# Fitting a helical minibinder to a Copia-like domain

The surface this binder covered was mostly helical, with a band of oily phenylalanine, leucine and isoleucine side chains bordered by charged and polar groups. It belonged to a retrotransposon Copia-like N-terminal domain-containing protein from Nesidiocoris tenuis. All structures and binding effects described here are model predictions, and none should be taken as an experimental result.

The target: MSIQKIDSLTRENYDTWKVLMEALLEKTDGIGYVNGEIVRPGIPVEGGTITPEVRQTAETNATKWDSADRKVRADIILAISPSEIKQVKDCRTSRELWLKLESIYESKGPARKASLLKKLMLHKMQEDHDVRDHISQFFDAVDKLQSMGVDIHPDLLTIMLLYSLPESFENFRCAIE

The starting design, a 63-residue minibinder: MEEEKKKLRKNLEVFKEVIKELIKEYKKKIKSSNSKHNESYVRLYFIAQRVQRIIKKGLKKAK

In silico complex, binder last:
Amino acid sequence: MSIQKIDSLTRENYDTWKVLMEALLEKTDGIGYVNGEIVRPGIPVEGGTITPEVRQTAETNATKWDSADRKVRADIILAISPSEIKQVKDCRTSRELWLKLESIYESKGPARKASLLKKLMLHKMQEDHDVRDHISQFFDAVDKLQSMGVDIHPDLLTIMLLYSLPESFENFRCAIE
Amino acid sequence: MEEEKKKLRKNLEVFKEVIKELIKEYKKKIKSSNSKHNESYVRLYFIAQRVQRIIKKGLKKAK
Repeated sequence: MSIQKIDSLTRENYDTWKVLMEALLEKTDGIGYVNGEIVRPGIPVEGGTITPEVRQTAETNATKWDSADRKVRADIILAISPSEIKQVKDCRTSRELWLKLESIYESKGPARKASLLKKLMLHKMQEDHDVRDHISQFFDAVDKLQSMGVDIHPDLLTIMLLYSLPESFENFRCAIE
Repeated sequence: MEEEKKKLRKNLEVFKEVIKELIKEYKKKIKSSNSKHNESYVRLYFIAQRVQRIIKKGLKKAK
């Protein structure tokens, strides 16, 4: 497959680029390395019933995995614009590379904005949920929306947070009116 | 009823601690960023402070 048929990754085309790159990786049997389904084989510790043959087979399989993973990583690297490559050059595996690209670019799409807004507006804490988790997720969503240029007035955010709490907090909400 | 009040108080104490941690985190981020780029952390800081005051008020009234 020619890399020239996939536009190089830029700050502006991640969503389209991802779809096409995933299709390439499916066609070339590389998708399993990127999504973690094909895991690097472990090499057993010597001792007990571990024979030299078992150890050598594991080492051979790990070497084969490393070779295949390097090819997948190379396919992805060749599809990244030179202006963007410095951010990911230190990633050693295709999975590390993929996750890093995801962390840099995915949070900026319209679907991501809509998902975060939906989370703020509609997600209520269940009675048995961890309060720490709920509060952390709420503020994380606000932080991410602000980084995308979506600013919500602090008064409205405070109201959203208070009314995202379950019914057992009703006496608390009434007390602070 | 008494068990529900105890659970609420425990949850409010956790809430208070989480907000305290967020305030500390946002203070650090404000100090480490340019004035140009710290506006969003200042907004998060003010939201967290507002929530902190509300929690403290609610804990006093829950006694």

The binder laid two helices across this surface. The first ran from the target's Phe169 and Phe172 past Val131 and Ile135 to Phe139. The second ran back from the target's Gln146, past Phe139 and Leu161, to Ala175. At each step, a script changed the incumbent, meaning the best design so far, and the result was compared with it.

## Step 1: Leu12 to Val and Leu44 to Phe

Changing Leu12 to Val and Leu44 to Phe gave a poorer predicted binder. In the first helix, Leu12 had rested against the target's Phe169 and Phe172. In the second, Leu44 had met the target's Val142, Asp143 and Gln146. Valine shortens the reach and phenylalanine adds bulk, but no reliable complex emerged, and neither change could be blamed individually.

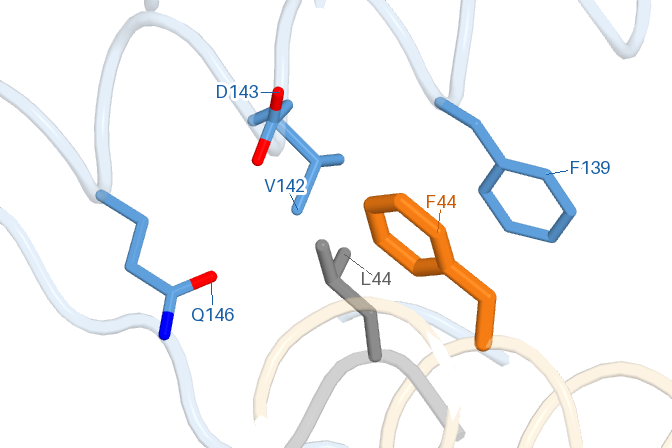
Leu44 to Phe beside the target's Phe139, Val142, Asp143 and Gln146, with the old side chain gray, the new one orange and target residues blue. Only one of the repeated predictions is pictured each time, with dashes for its possible hydrogen bonds; a bond that most other predictions lack is treated as absent in the text.

## Step 2: Ala48 to Ile

Ala48 to Ile was expected to hurt badly. The alanine's methyl group, on the second helix, had sat against the target's Phe139. With isoleucine the binder's placement became uncertain, perhaps because there was too little room beside that ring.

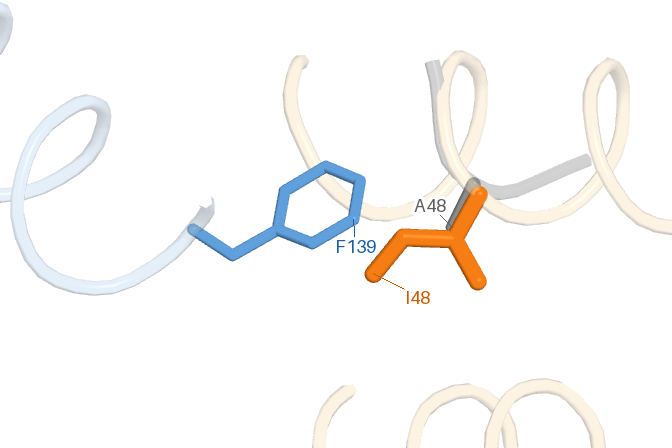
Ala48 to Ile next to the target's Phe139.

## Step 3: Leu8 to Phe

With Leu8 changed to Phe, the design was a poorer predicted binder. Leu8, early in the first helix, had nestled against the target's Phe169 and Phe172. Aromatic rings can pack well together, but no dependable arrangement appeared here, suggesting that leucine's shape fitted better.

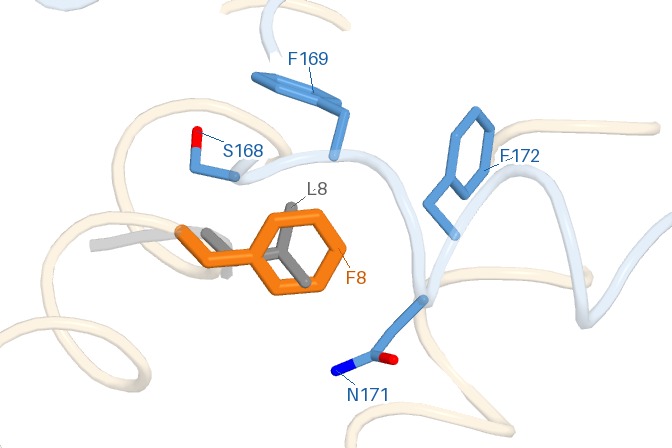
Leu8 to Phe near the target's Ser168, Phe169, Asn171 and Phe172.

## Step 4: Val18 to Ile

Val18 to Ile made a far poorer predicted binder. Midway along the first helix, the valine had touched the target's Arg132 and Ile135. Isoleucine adds only one carbon, yet the complex could no longer be modelled with confidence, which may indicate a tight fit.

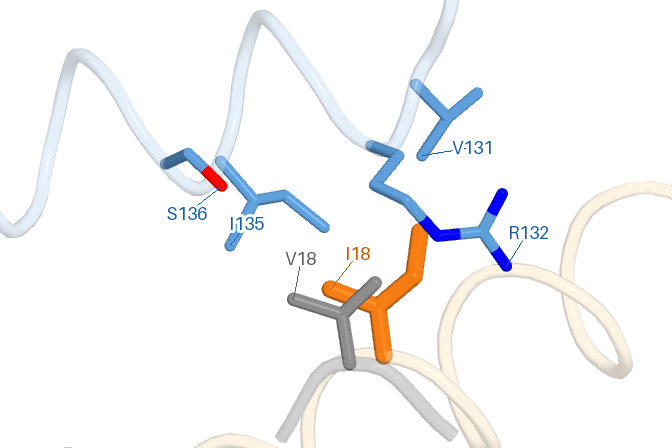
Val18 to Ile among the target's Val131, Arg132, Ile135 and Ser136.

## Step 5: Lys61 to Leu

Lys61 to Leu was expected to help, and this design became the incumbent. Near the end of the second helix, the lysine had leaned on the target's Ala175 and hydrogen-bonded to its backbone. Leucine gave up the bond and kept the packing. An uncharged side chain may have suited the alanine better, since it can be buried without the cost of stripping water from a charge.

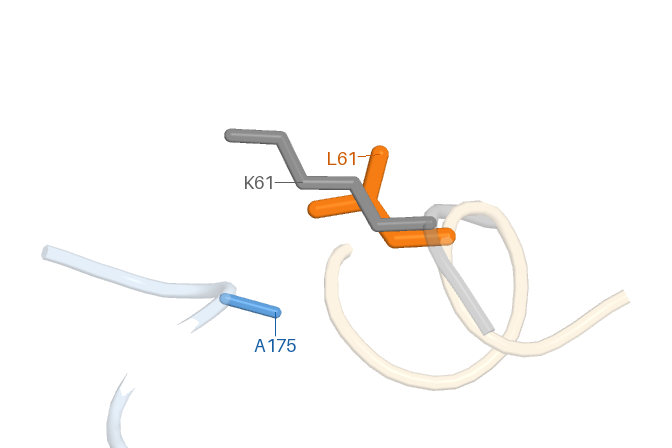
Lys61 to Leu beside the target's Ala175.

## Step 6: Leu22 to Tyr

Replacing Leu22 with Tyr was expected to hurt. The leucine, in the first helix, had lain against the target's Phe139. Tyrosine kept that contact and reached the target's Ser136 too, but the binder's Tyr26 and Ala48 both lost their hold on Phe139. The larger ring apparently gained its contact at its neighbors' expense.

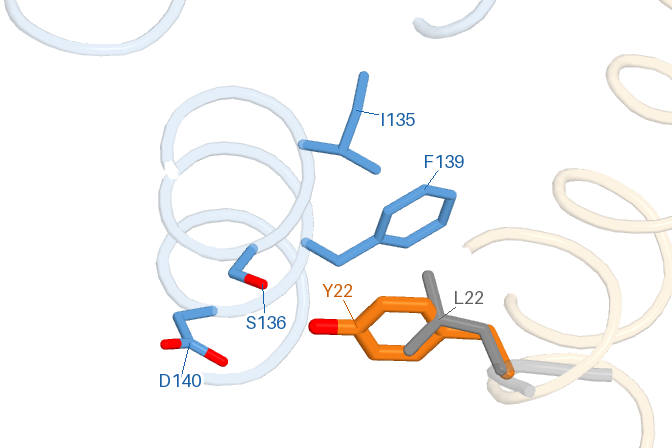
Leu22 to Tyr with the target's Ile135, Ser136, Phe139 and Asp140.

## Step 7: Leu44 to Ile

Leu44 to Ile produced a much poorer predicted binder. Leucine's contacts with the target's Val142, Asp143 and Gln146 gave way to an uncertain placement. The two side chains are equally large and similarly oily, so shape was the likely issue: isoleucine branches closer to the backbone.

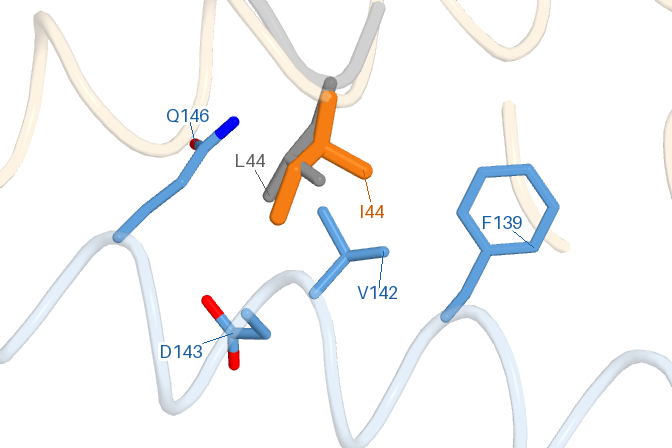
Leu44 to Ile facing the target's Phe139, Val142, Asp143 and Gln146.

## Step 8: Leu22 to Val and Gly58 to Ser

Together, Leu22 to Val and Gly58 to Ser were expected to hurt severely. Valine offered less reach toward the target's Phe139, while serine added a polar group where the second helix had only grazed the target's Phe172 and Ile176. Either could have been responsible, and there was no trustworthy complex to inspect.

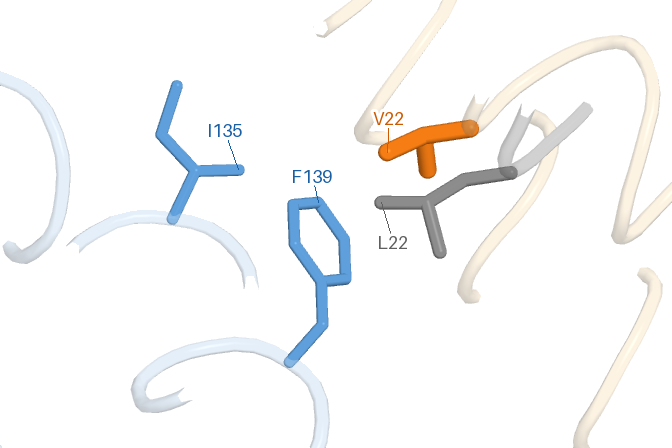
Leu22 to Val near the target's Ile135 and Phe139.

## Step 9: Ile47 to Ala and Leu61 to Phe

A poorer predicted binder came from pairing Ile47 to Ala with Leu61 to Phe. On the second helix, Ile47 had bridged the target's Phe139, Pro154 and Leu157, and Leu61 had covered Ala175. Alanine might have left a hollow, or phenylalanine might have been too bulky. The binder's position was too uncertain to tell.

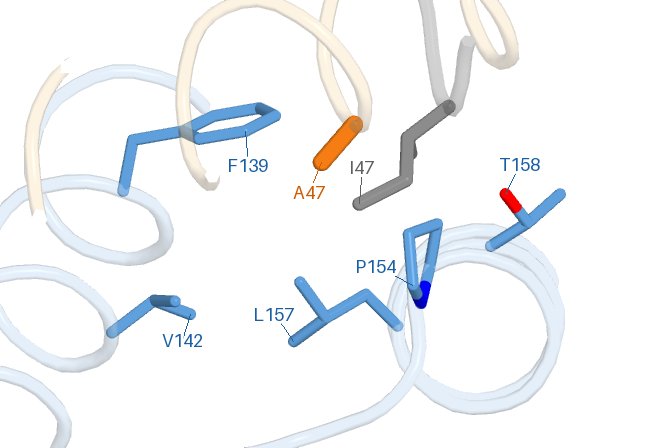
Ile47 to Ala amid the target's Phe139, Val142, Pro154, Leu157 and Thr158.

## Step 10: Lys57 to Arg

Lys57 to Arg left predicted binding about the same, and the incumbent stayed. The lysine, late in the second helix, had only brushed the target's Ile176, whereas arginine hydrogen-bonded to that residue's backbone. Such a bond may do little more than replace one with water.

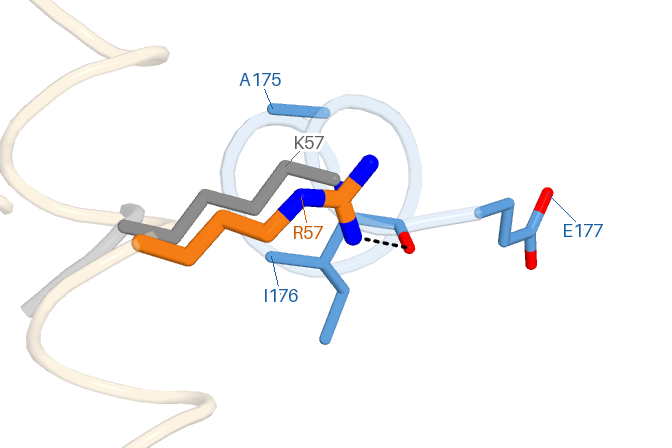
Lys57 to Arg alongside the target's Ala175, Ile176 and Glu177.

## Step 11: Leu8 to Phe

Leu8 to Phe, now in the design carrying Leu61, was expected to hurt considerably. Once again, leucine's packing against the target's Phe169 and Phe172 gave way to an unreliable complex. Seeing this in both backgrounds strengthened the inference that the ring fitted poorly.

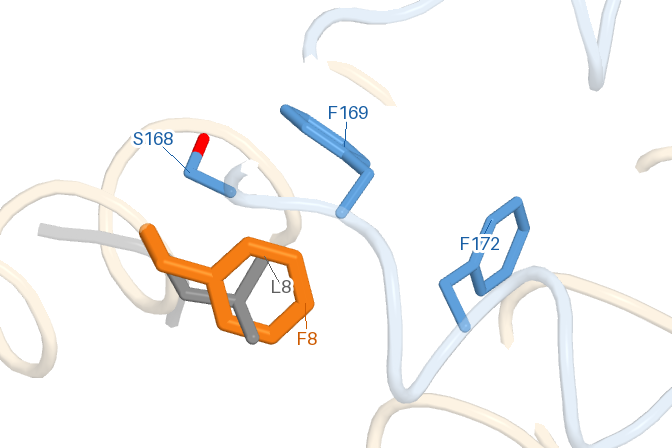
Leu8 to Phe by the target's Ser168, Phe169 and Phe172.

## Step 12: Val51 to Thr

Changing Val51 to Thr yielded a poorer predicted binder. Valine, in the middle of the second helix, had pressed against the target's Leu161, while threonine only skimmed Leu161 and Thr158. Threonine has nearly valine's shape with a hydroxyl in place of a methyl, so this spot probably needed a nonpolar surface.

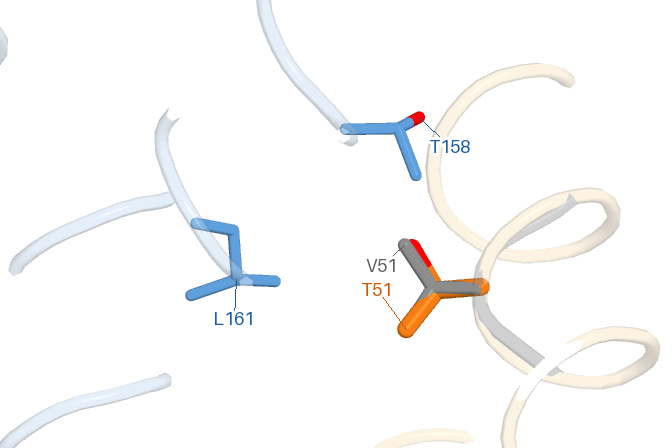
Val51 to Thr opposite the target's Thr158 and Leu161.

## Step 13: Leu22 to Phe

Leu22 to Phe was expected to hurt greatly. Leucine had packed against the target's Phe139, but the phenylalanine design found no convincing placement. Since tyrosine had also fared poorly, the trouble seemed to lie with the ring itself, with or without a hydroxyl.

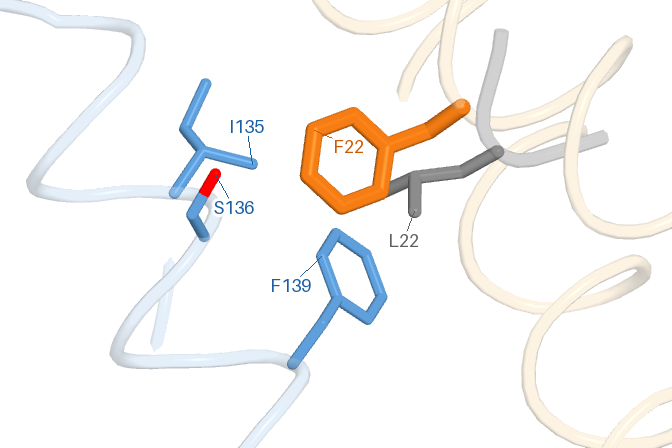
Leu22 to Phe close to the target's Ile135, Ser136 and Phe139.

## Step 14: Glu39 to Tyr and Leu59 to Ile

Glu39 to Tyr, combined with Leu59 to Ile, gave a better predicted binder and a new incumbent. Neither original residue, both on the second helix, had touched the target consistently. Ile59 still did not, and Tyr39 only brushed the target's Asp151. Removing a negative charge near that aspartate may have been useful, but the contacts explained little, and the credit belonged to the pair.

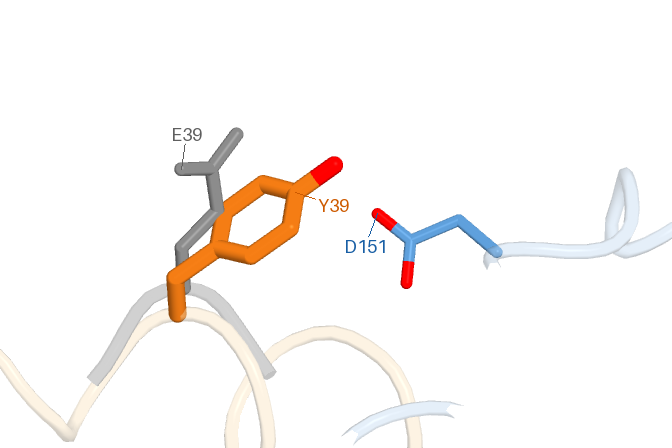
Glu39 to Tyr near the target's Asp151.

## Step 15: Ser40 to Lys

Ser40 to Lys was expected to make little difference and was not carried forward. Early in the second helix, serine had hydrogen-bonded to the target's Gln146 through both backbone and side chain. Lysine kept the backbone bond, formed a salt bridge with the target's Asp143, hydrogen-bonded to Ser147 and packed against these residues. The lost serine bond and the cost of pinning down a flexible chain may have offset those gains.

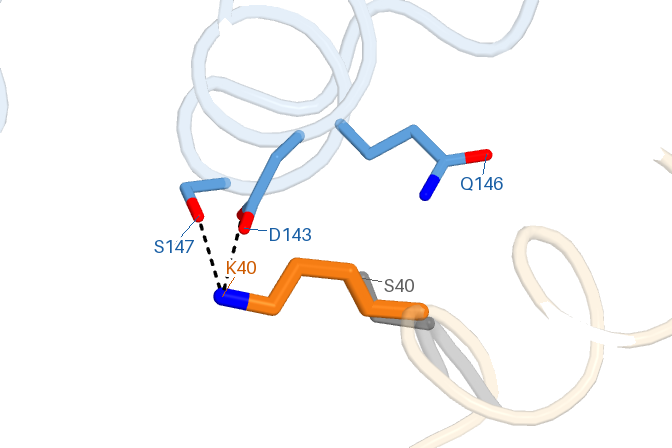
Ser40 to Lys with the target's Asp143, Gln146 and Ser147, the old binder overlaid on the new pose.

## Step 16: Ile47 to Leu

Ile47 to Leu made a far better predicted binder, which took over as the incumbent. Isoleucine had contacted the target's Phe139, Pro154 and Leu157, and leucine kept only Phe139 and Leu157. The contacts alone therefore did not explain the gain. Leucine generally favors helices more than isoleucine does, and its branching may have fitted this hydrophobic site more comfortably.

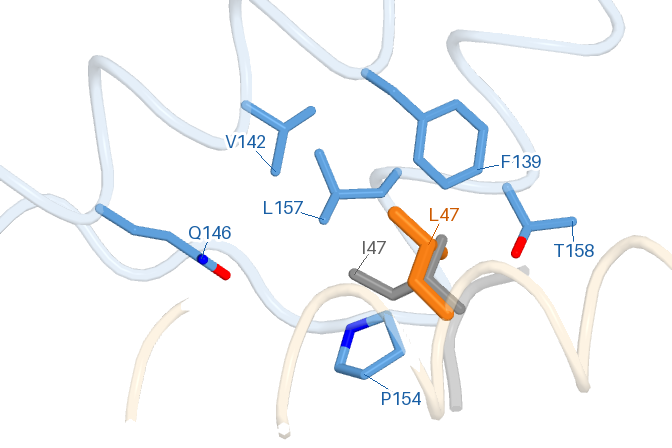
Ile47 to Leu among the target's Phe139, Val142, Gln146, Pro154, Leu157 and Thr158.

## Step 17: Leu22 to Tyr and Val51 to Thr

Combining Leu22 to Tyr with Val51 to Thr was expected to hurt substantially. Tyr22 retained leucine's contact with the target's Phe139 and added packing and a hydrogen bond with Ser136. Thr51 again loosened the contact with the target's Leu161. Elsewhere, the binder's Arg43 lost its packing and salt bridge with the target's Asp151, and the binder's Arg50 shifted from the target's Pro154 to Thr158. Each change had been unfavorable alone, so both probably contributed.

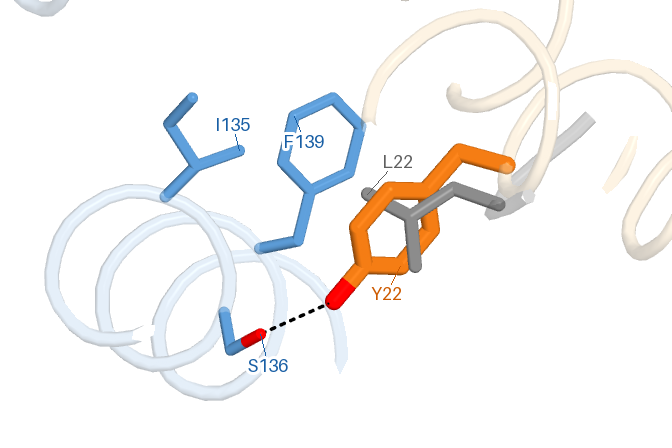
Leu22 to Tyr beside the target's Ile135, Ser136 and Phe139.

## Step 18: Asn11 to Phe and Gly58 to Tyr

Asn11 to Phe together with Gly58 to Tyr gave a much poorer predicted binder. In the first helix, Phe11 kept asparagine's contacts with the target's Val131 and Phe169 and added Leu165. Tyr58 lay against the target's Asn171, Phe172 and Ala175, where glycine had hardly touched the surface. However, the binder's Leu12 lost the target's Phe169, and its Phe15 left the target's Val131 and Leu161 for Phe172. One or both new rings seem to have disturbed the existing packing.

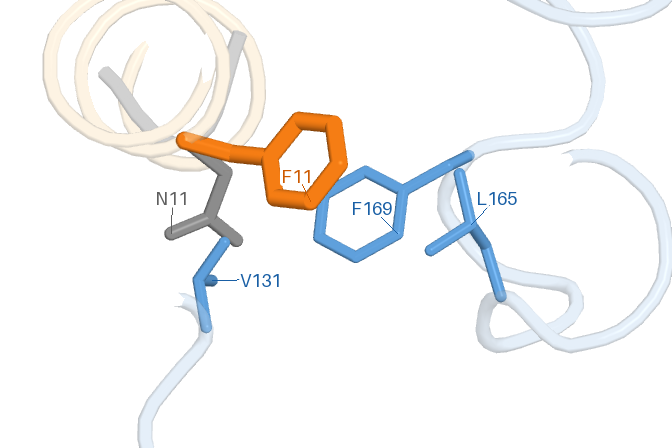
Asn11 to Phe against the target's Val131, Leu165 and Phe169.

## The best design

The incumbent from step 16 was the best overall and a far better predicted binder than the start. It carried Glu39 to Tyr, Ile47 to Leu, Leu59 to Ile and Lys61 to Leu. Its interface was modelled with confidence, and Tyr39 now hydrogen-bonded to the target's Asp151.

Its sequence: MEEEKKKLRKNLEVFKEVIKELIKEYKKKIKSSNSKHNYSYVRLYFLAQRVQRIIKKGIKLAK

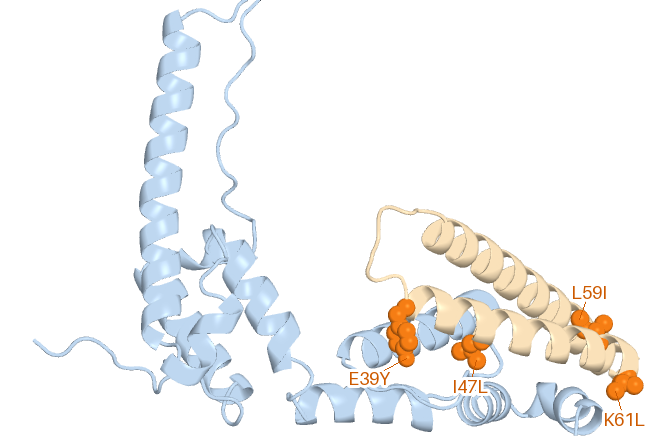
The whole final complex, with the target pale blue, the binder pale orange and side chains that differ from the start as orange spheres.

## What this target wants from a binder

The predictions favored closely fitted nonpolar side chains. The target's Phe139 was the hub, surrounded by the binder's Ile19, Leu22, Tyr26, Leu47 and Ala48. Leucine was preferred to aromatic rings at 22, and alanine to isoleucine at 48. Branching mattered too, with leucine favored over isoleucine at both 44 and 47.

Further along, the binder's Leu8 and Leu12 covered the target's Phe169 and Phe172, while its Phe15 spanned Val131, Ile135 and Leu161. The models favored valine at binder positions 18 and 51, and leucine at 61 against the target's Ala175.

Around the edge, the binder's Glu21, Arg43 and Arg50 formed salt bridges with the target's Arg132, Asp151 and Asp155, respectively, though these binder positions were never varied. New polar contacts from positions 40 and 57 brought no clear predicted gain, and Tyr39 was favored only in company with Ile59.

The predictions argued against extra bulk at binder positions 8, 18, 22 and 48, a hydroxyl at 51, and rings at 11 and 58 together. Above all, they disfavored new contacts that came at the cost of the packing already in place.